Substitutions in an antibody Fv designed against bacterial cytidine deaminase

Target, bacterial cytidine deaminase: MAGTTPAAGLLAAAKALLPLAAARYSNFPVGAVIEDDSGGVHPGVNVESVSYGLTVCAERSALFGALARGARAFRRLAVVAERLKPVLPCGACRQVLLEYAPDLVIVVEGADGRPEEIALRDLLPRPFTRLQPAP

Starting Fv, numbered sequentially along each chain: VH: QVQLVQSGAEVKKPGSSVKVSCKASGGSFSTYLMNWVRQAPGQGLEWMGGILPFYDMTNYAQKFQGRVTITADKSTSTAYMELSSLRSEDTAVYYCARLPVVPPEEPIKNAVWGQGTTVTVSS VL: QSVLTQPPSASGTPGQRVTISCSGSSSNDDLVGINWYQQLPGTAPKLLIYDNNKRPSGVPDRFSGSKSGTSASLAISGLQSEDEADYYCAALRIGTYAVVFGGGIKLTVL

Modelled complex:
């Protein structure tokens, strides 16, 4: 493994994925990459459906692919959108990410175009800690 | 300031393979799609496929699936296209190119084409 | 196979405005980001228009692009003899990296 990929490098890798985003309904392509603890970088893009509950965000897409490839420990996740800086994971994505990668650092492109790093725990300080039956 | 320089002309026999190189200089390589486009004499432009080197991610036009292999060497900023089982109809100029695509419009607001590599397939 | 259709030729006289068309087939709803390329004999193509109507630095404003539905147009105003070339439209298939080129159109300046 080479040395640690710079934060700008993870953002560039996520931006390269934007053409693959199937954002047919929102016209809001999002790209993401999740870096595992060995330095492997796993891609994700948002996948939209007419059925509202079936849409998968780029962040979860990246995580699910990484898990399917056998990665289990994660260091950083970069997320980008063409039309919004910064873009942050939504609450549902923050929750799922925290369950699988509690120490994850989120890398975003700040309003000035520079990389910013934010601890995932700072974005969702009180997550669900276990599954509960629906009321 | 990005430049793409391709390997020289090739003359090949039917049934053989050709591998064309494309070296990028003056800019980033691995997070940009490198396209391969060919043009037979008197014919139009034909997209063959491309590679996004950071992910080693390839996509091939269906016409060439099974005969074309596109690779990249990130350490030398060089992309390669290899076409196997050559026929006389494969006689063409082969270009590498970085082309604008929606949505990453900001990094590429122009196209950069290699100079072209003439491949002649004759018996 | 091309899914973008261009007429094989067009002509005009110096000083006139010429419009070159590019139209999609019934399956082209998923093509985005129309680019236009000029190719002079013996040279690599040159980008004139990207993302339907945007000009790269160095392309004169007498070249303009537009898109309406499945059809796209390149307009050349103030036609000059050096505009005699082949012209190609191209698009990206949405959700992929696949590029589709039109068949090309030879423009003759009379």
């Amino acid at each position: 493994m080479a040395g640690t990929t710079p934060a700008a490098g993870l953002l560039a890798a996520a931006k390269a994925l934007l053409p693959l985003a199937a954002a047919r309904y929102s016209n809001f392509p999002v790209g993401a990459v999740i870096e595992d603890d060995s330095g492997g970088v796993h891609p994700g893009v948002n996948v939209e459906s007419v059925s509202y509950g079936l849409t998968v965000c780029a962040e979860r897409s990246a995580l699910f692919g990484a898990l399917a490839r056998g990665a289990r420990a994660f260091r950083r996740l970069a997320v980008v959108a063409e039309r919004l800086k910064p873009v942050l994971p939504c609450g549902a994505c923050r929750q799922v990410l925290l369950e699988y990668a509690p120490d994850l650092v989120i890398v975003v492109e700040g309003a000035d175009g520079r990389p910013e790093e934010i601890a995932l725990r700072d974005l969702l300080p009180r997550p669900f800690t276990r599954l509960q039956p629906a009321p | 300031q990005v430049q793409l320089v391709q390997s020289g002309a090739e003359v090949k026999k039917p049934g053989s393979s050709v591998k064309v190189s494309c070296k990028a200089s003056g800019g980033s390589f691995s997070t940009y799609l490198m396209n391969w486009v060919r043009q037979a004499p008197g014919q139009g432009l034909e997209w063959m496929g491309g590679i996004l080197p950071f992910y080693d991610m390839t996509n091939y036009a269906q016409k060439f699936q099974g005969r074309v292999t596109i690779t990249a060497d990130k350490s030398t900023s060089t992309a390669y296209m290899e076409l196997s089982s050559l026929r006389s109809e494969d006689t063409a100029v082969y270009y590498c190119a970085r082309l604008p695509v929606v949505p990453p419009e900001e990094p590429i607001k122009n196209a950069v084409w290699g100079q072209g590599t003439t491949v002649t397939v004759s018996s | 196979q091309s899914v973008l259709t261009q007429p094989p030729s067009a002509s005009g006289t110096p000083g006139q405005r010429v419009t070159i068309s590019c139209s999609g087939s019934s399956s082209n709803d998923d093509l985005v980001g129309i680019n236009w390329y000029q190719q002079l004999p013996g040279t690599a193509p040159k980008l004139l228009i990207y993302d339907n109507n945007k000009r790269p630095s160095g392309v004169p404003d007498r070249f303009s692009g537009s898109k309406s539905g499945t059809s796209a147009s390149l307009a050349i105003s103030g036609l000059q003899s050096e505009d005699e070339a082949d012209y190609y439209c191209a698009a990206l298939r949405i959700g992929t990296y696949a590029v589709v080129f039109g068949g090309g159109i030879k423009l003759t300046v009379l």

All structures and binding effects described here were predicted by computation, and none was measured experimentally.

The first step, heavy-chain P103I, replaced a CDR-H3 proline that rested on target Leu18, Pro29 and Glu82. It was strongly disfavored by the calculation, and the starting design remained the current lead. No reliable bound structure emerged, possibly because the loop depended on the proline ring for its shape.

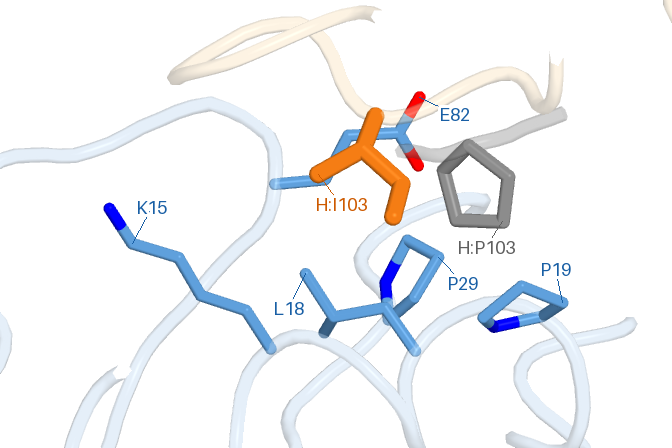
Heavy-chain P103I near target Leu18, Pro29 and Glu82, with the old side chain gray, the new one orange and target residues blue. In every panel, a dashed line is a polar contact in that particular model; a bond that most other predictions lack is treated as absent in the text.

Step 2 combined heavy-chain L52F and Y55M in CDR-H2. Leu52 touched target Ala16, while Tyr55 hydrogen-bonded to the backbone of target Ala13 and packed against Ala13, Leu17 and Pro43. The pair was predicted to bind far worse and could not be placed with confidence. Crowding at position 52 or loss of the ring at 55 could have been responsible.

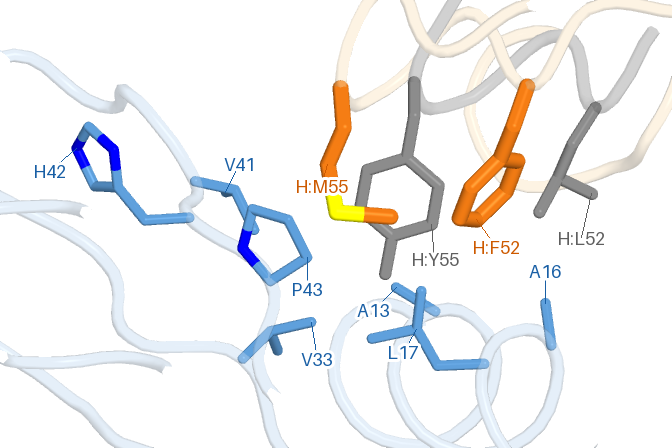
Heavy-chain L52F and Y55M with target Ala13, Ala16, Leu17 and Pro43.

Light-chain G95M, in step 3, altered a CDR-L3 glycine that grazed target Pro19, Leu20 and Ala21. It underperformed badly in silico. The binding geometry was uncertain, but there may have been no room for a long side chain.

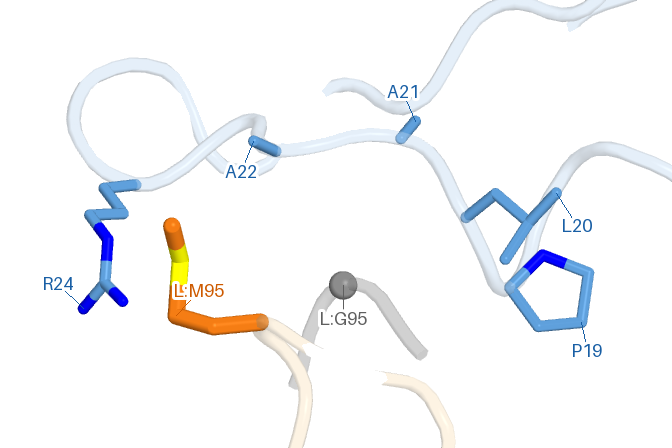
Light-chain G95M overlaid on the earlier pose, beside target Pro19, Leu20 and Ala21.

In step 4, light-chain D30L removed a CDR-L1 aspartate in marginal contact with target Arg24. This swap was predicted to impair binding severely and yielded no dependable complex. Losing a negative charge near the arginine may have mattered, although so slight a contact hardly explains the size of the effect.

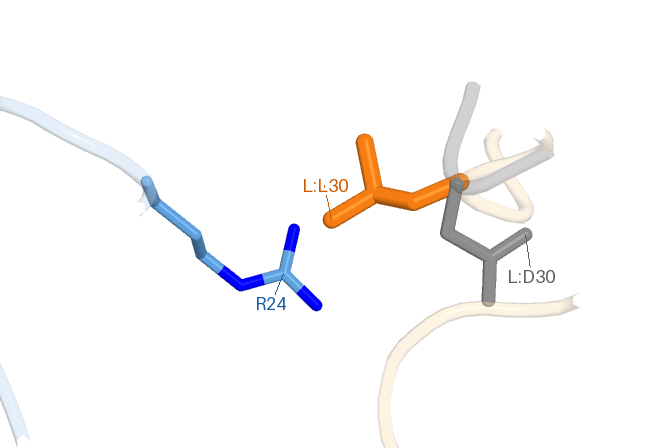
Light-chain D30L overlaid on the earlier pose, beside target Arg24.

Step 5 made heavy-chain P107F at a CDR-H3 proline with no consistent target contact. The calculation favored it, and it became the current lead. Phe107 lay against target Lys15 and Ala16, where its ring probably covered nonpolar helix surface that proline had not reached. The loop also appeared to resettle: heavy-chain Pro104 gained contact with target Lys15 and Leu18, and heavy-chain Glu106 with Lys15, while heavy-chain Pro103 let go of Leu18.

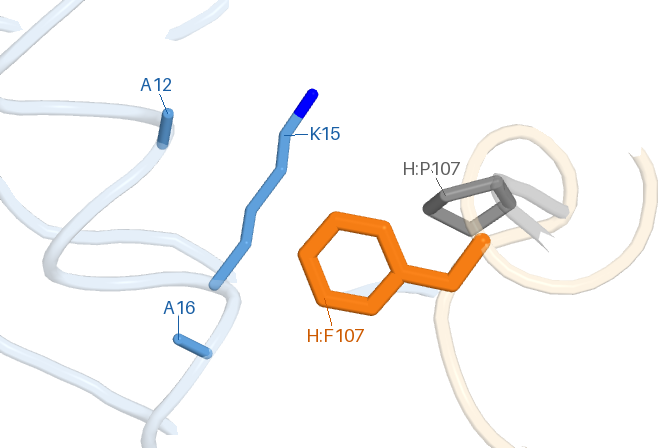
Heavy-chain P107F with target Ala12, Lys15 and Ala16.

On that background, step 6 introduced heavy-chain E105Y, replacing a CDR-H3 glutamate near the similarly charged target Glu82. The variant was predicted to bind far worse. No trustworthy pose was obtained, and the earlier contacts do not explain why removing an apparent repulsion was costly.

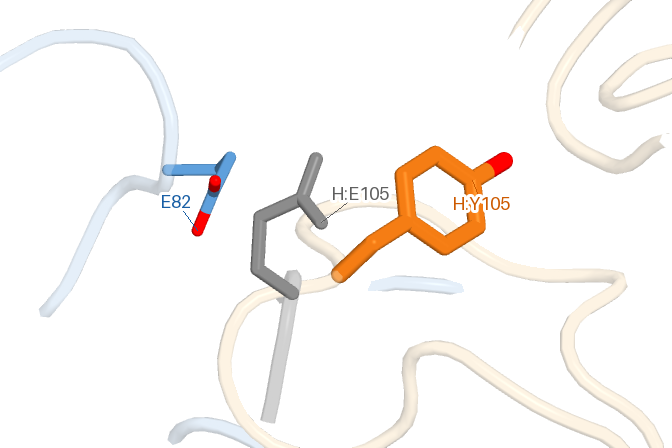
Heavy-chain E105Y overlaid on the earlier pose, beside target Glu82.

Step 7 reversed the same charge with heavy-chain E105R and added light-chain Y97H. Tyr97, in CDR-L3, hydrogen-bonded to the backbone of target Ala16 and leaned on Pro19 and Leu20. The calculation strongly disfavored the combination and left its placement unresolved. Histidine may have been too short to keep the tyrosine's contacts, but step 6 suggested that losing Glu105 could have sufficed.

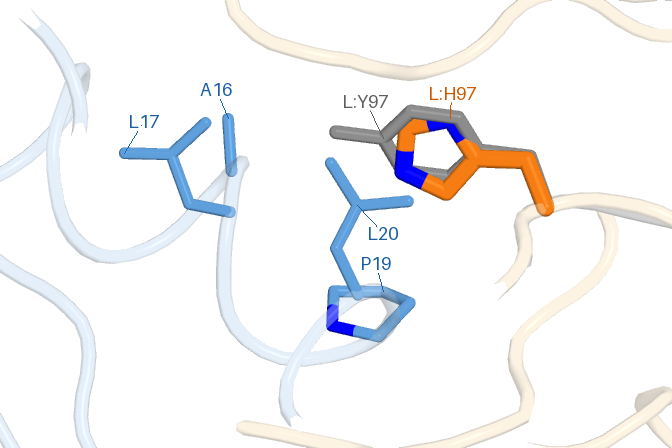
Light-chain Y97H with target Ala16, Pro19 and Leu20.

With light-chain G95R, step 8 returned to the glycine bordering target Pro19, Leu20 and Ala21. It greatly underperformed the current lead in silico, with no credible bound arrangement. Like methionine, arginine may have been too bulky.

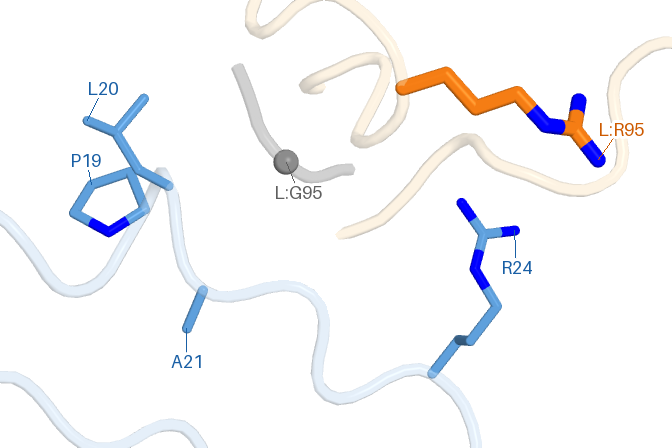
Light-chain G95R overlaid on the earlier pose, beside target Pro19, Leu20, Ala21 and Arg24.

Step 9 paired heavy-chain L52Q and E106Q. Leu52 sat against target Ala16, and Glu106 packed and formed a salt bridge with target Lys15 while lying near the acidic target Glu109. Together the swaps were predicted to impair binding sharply, and new contacts could not be assigned. One made a nonpolar contact polar and the other neutralized half of an ion pair, so either was a plausible cause.

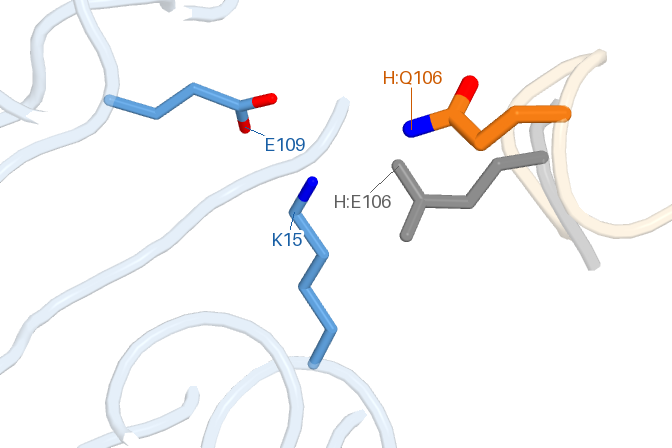
Heavy-chain E106Q overlaid on the earlier pose, beside target Lys15 and Glu109.

Step 10, light-chain G95N, put a shorter polar residue in place of the glycine skirting target Pro19, Leu20 and Ala21. It was heavily disfavored by the calculation and gave no reliable complex. With three unlike side chains faring alike, the loop probably needed glycine's small size or backbone freedom.

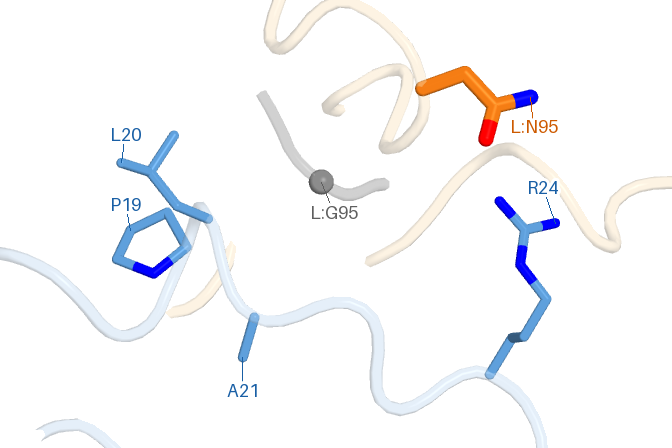
Light-chain G95N overlaid on the earlier pose, beside target Pro19, Leu20 and Ala21.

In step 11, light-chain Y97K replaced the tyrosine that bonded to the target Ala16 backbone and covered Pro19 and Leu20. This variant was predicted to bind much worse. Its pose was uncertain, but a flexible, charged lysine presumably could not stand in for a flat ring bearing a well-placed hydroxyl.

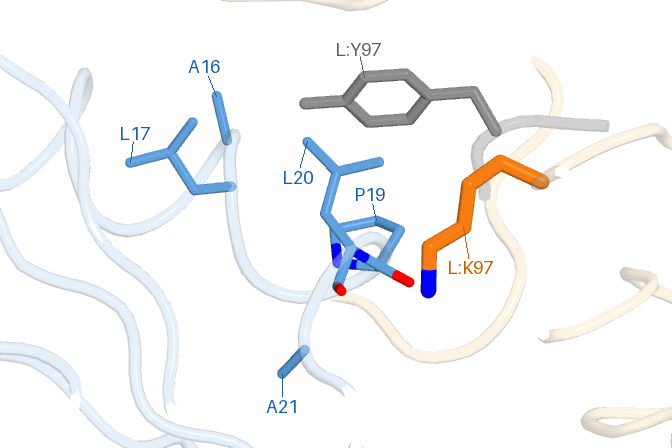
Light-chain Y97K overlaid on the earlier pose, beside target Ala16, Pro19 and Leu20.

Heavy-chain T31L, in step 12, enlarged a CDR-H1 residue touching target Ala12 and Ala13. It underperformed in silico and was not kept. Leu31 retained those contacts and reached target Ala16, but heavy-chain Glu106 no longer packed against target Lys15 or lay near Glu109. The extra bulk may have disturbed the fit of CDR-H3.

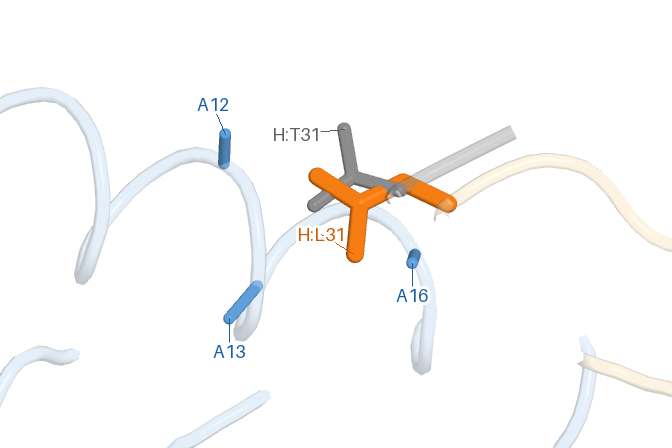
Heavy-chain T31L with target Ala12, Ala13 and Ala16.

Step 13 joined heavy-chain E106H to light-chain T96I. Glu106 was salt-bridged to target Lys15, whereas Thr96 in CDR-L3 only brushed target Pro19 and Leu20. The calculation strongly disfavored the pair and produced no convincing pose. Loss of the salt bridge was a possible reason, but a contribution from Ile96 could not be excluded.

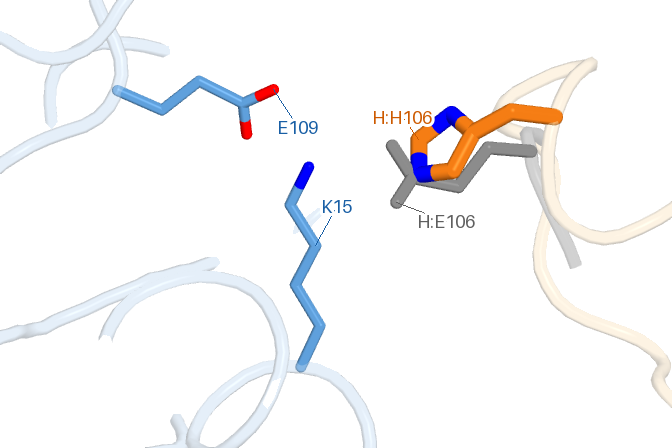
Heavy-chain E106H overlaid on the earlier pose, beside target Lys15 and Glu109.

In step 14, heavy-chain Y55F removed the hydroxyl bonded to the target Ala13 backbone and kept the ring that met Ala13, Leu17 and Pro43. The swap was predicted to improve binding greatly and joined P107F in the current lead. Phe55 preserved that packing and extended it to target Val41 and His42, while heavy-chain Phe54 reached target Thr5. Without a polar tip, the ring probably settled further between helix and strand. This apparently outweighed the lost bond and new like-charge approaches of light-chain Asp51 and Lys54 to target Glu82 and Arg83, respectively.

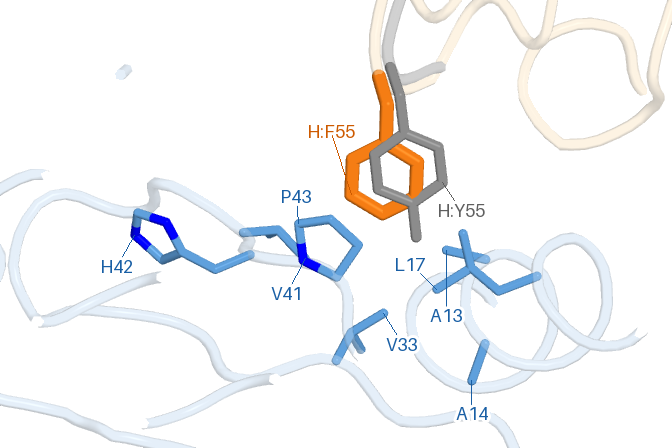
Heavy-chain Y55F with target Ala13, Leu17, Val41, His42 and Pro43.

Step 15, light-chain I94E, changed a CDR-L3 isoleucine resting against target Arg24. The variant was predicted to bind about equally well, and the current lead was retained. Glu94 formed a salt bridge with Arg24 and the like-charge approaches from step 14 disappeared, but light-chain Leu92 lost contact with target Pro19. Better electrostatics may simply have offset poorer packing.

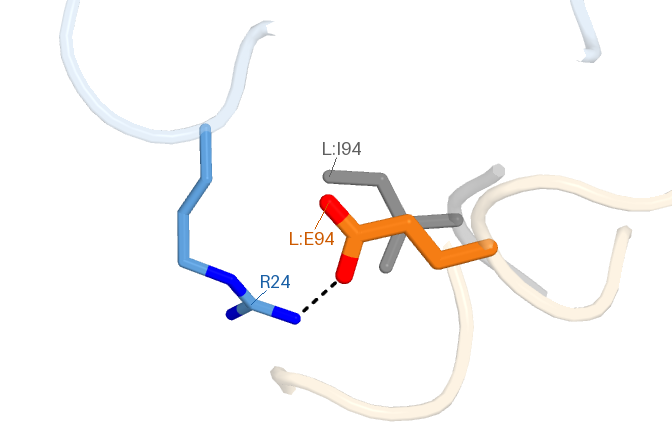
Light-chain I94E with target Arg24.

Step 16 combined heavy-chain P104D in CDR-H3 with light-chain L92R in CDR-L3. Pro104 had packed against target Lys15, and Leu92 against target Pro19. The pair outperformed the current lead in silico, and both swaps were kept. Each preserved its packing: Asp104 added a salt bridge to Lys15, despite the nearby target Glu109, and Arg92 added a hydrogen bond to the Pro19 backbone. In the heavy chain, Val101 gained contact with target Pro19 and Val102 with Lys15 and Pro19, while Glu106 lost its interactions with Lys15 and its proximity to Glu109. The new polar bonds plausibly helped, although neither swap was tested alone.

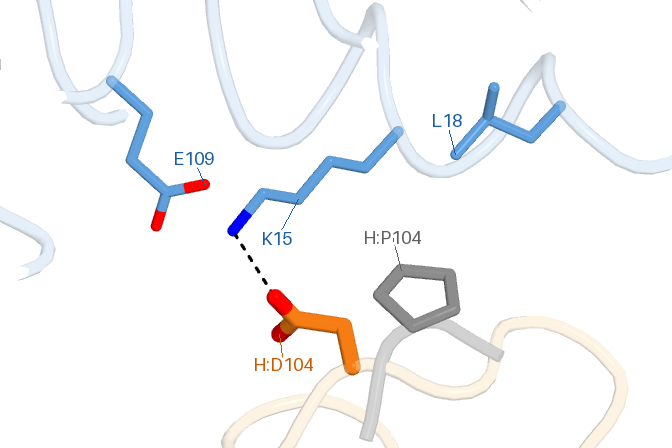
Heavy-chain P104D with target Lys15, Leu18 and Glu109.

The best design overall carried heavy-chain Y55F, P104D and P107F with light-chain L92R. It was predicted to bind far better than the start, with a confidently modelled interface.

Final Fv: VH: QVQLVQSGAEVKKPGSSVKVSCKASGGSFSTYLMNWVRQAPGQGLEWMGGILPFFDMTNYAQKFQGRVTITADKSTSTAYMELSSLRSEDTAVYYCARLPVVPDEEFIKNAVWGQGTTVTVSS VL: QSVLTQPPSASGTPGQRVTISCSGSSSNDDLVGINWYQQLPGTAPKLLIYDNNKRPSGVPDRFSGSKSGTSASLAISGLQSEDEADYYCAARRIGTYAVVFGGGIKLTVL

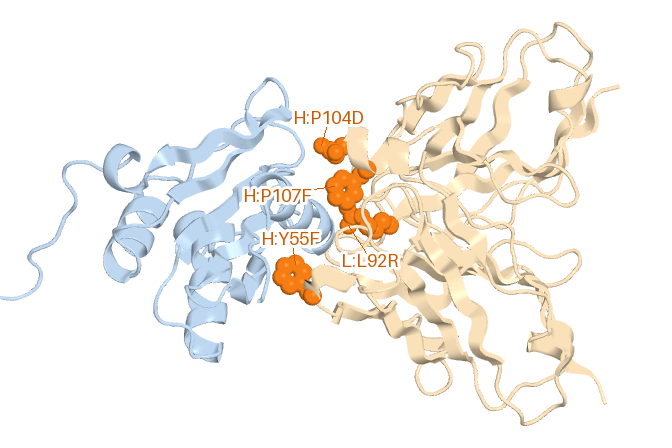
The final complex, with the target pale blue, the binder pale orange and side chains differing from the start as orange spheres.

Overall, the predictions favored nonpolar cover for the target helix from Ala12 to Leu20 and the neighboring strand. Phenylalanine was preferred at heavy-chain 55 and 107, alongside contacts from heavy-chain Thr31, Leu52, Phe54, Met57, Val101 and Val102. Target Lys15 was partnered by an acidic CDR-H3 residue, finally Asp104. Light-chain Tyr97 and Arg92 combined packing with hydrogen bonds to the target backbone, and the backbones of light-chain Gly95 and Thr96 bonded to that of target Pro19. Light-chain 94 accepted isoleucine or glutamate against target Arg24.

The calculations disfavored every side chain tried at light-chain 95, lysine at light-chain 97, leucine at heavy-chain 31 and isoleucine at heavy-chain 103. They also argued for keeping light-chain Asp30 and heavy-chain Glu105, although their contacts looked dispensable. Swaps at heavy-chain Leu52 and Glu106 were disfavored but were tried only in pairs, so the needs of those positions remained unsettled.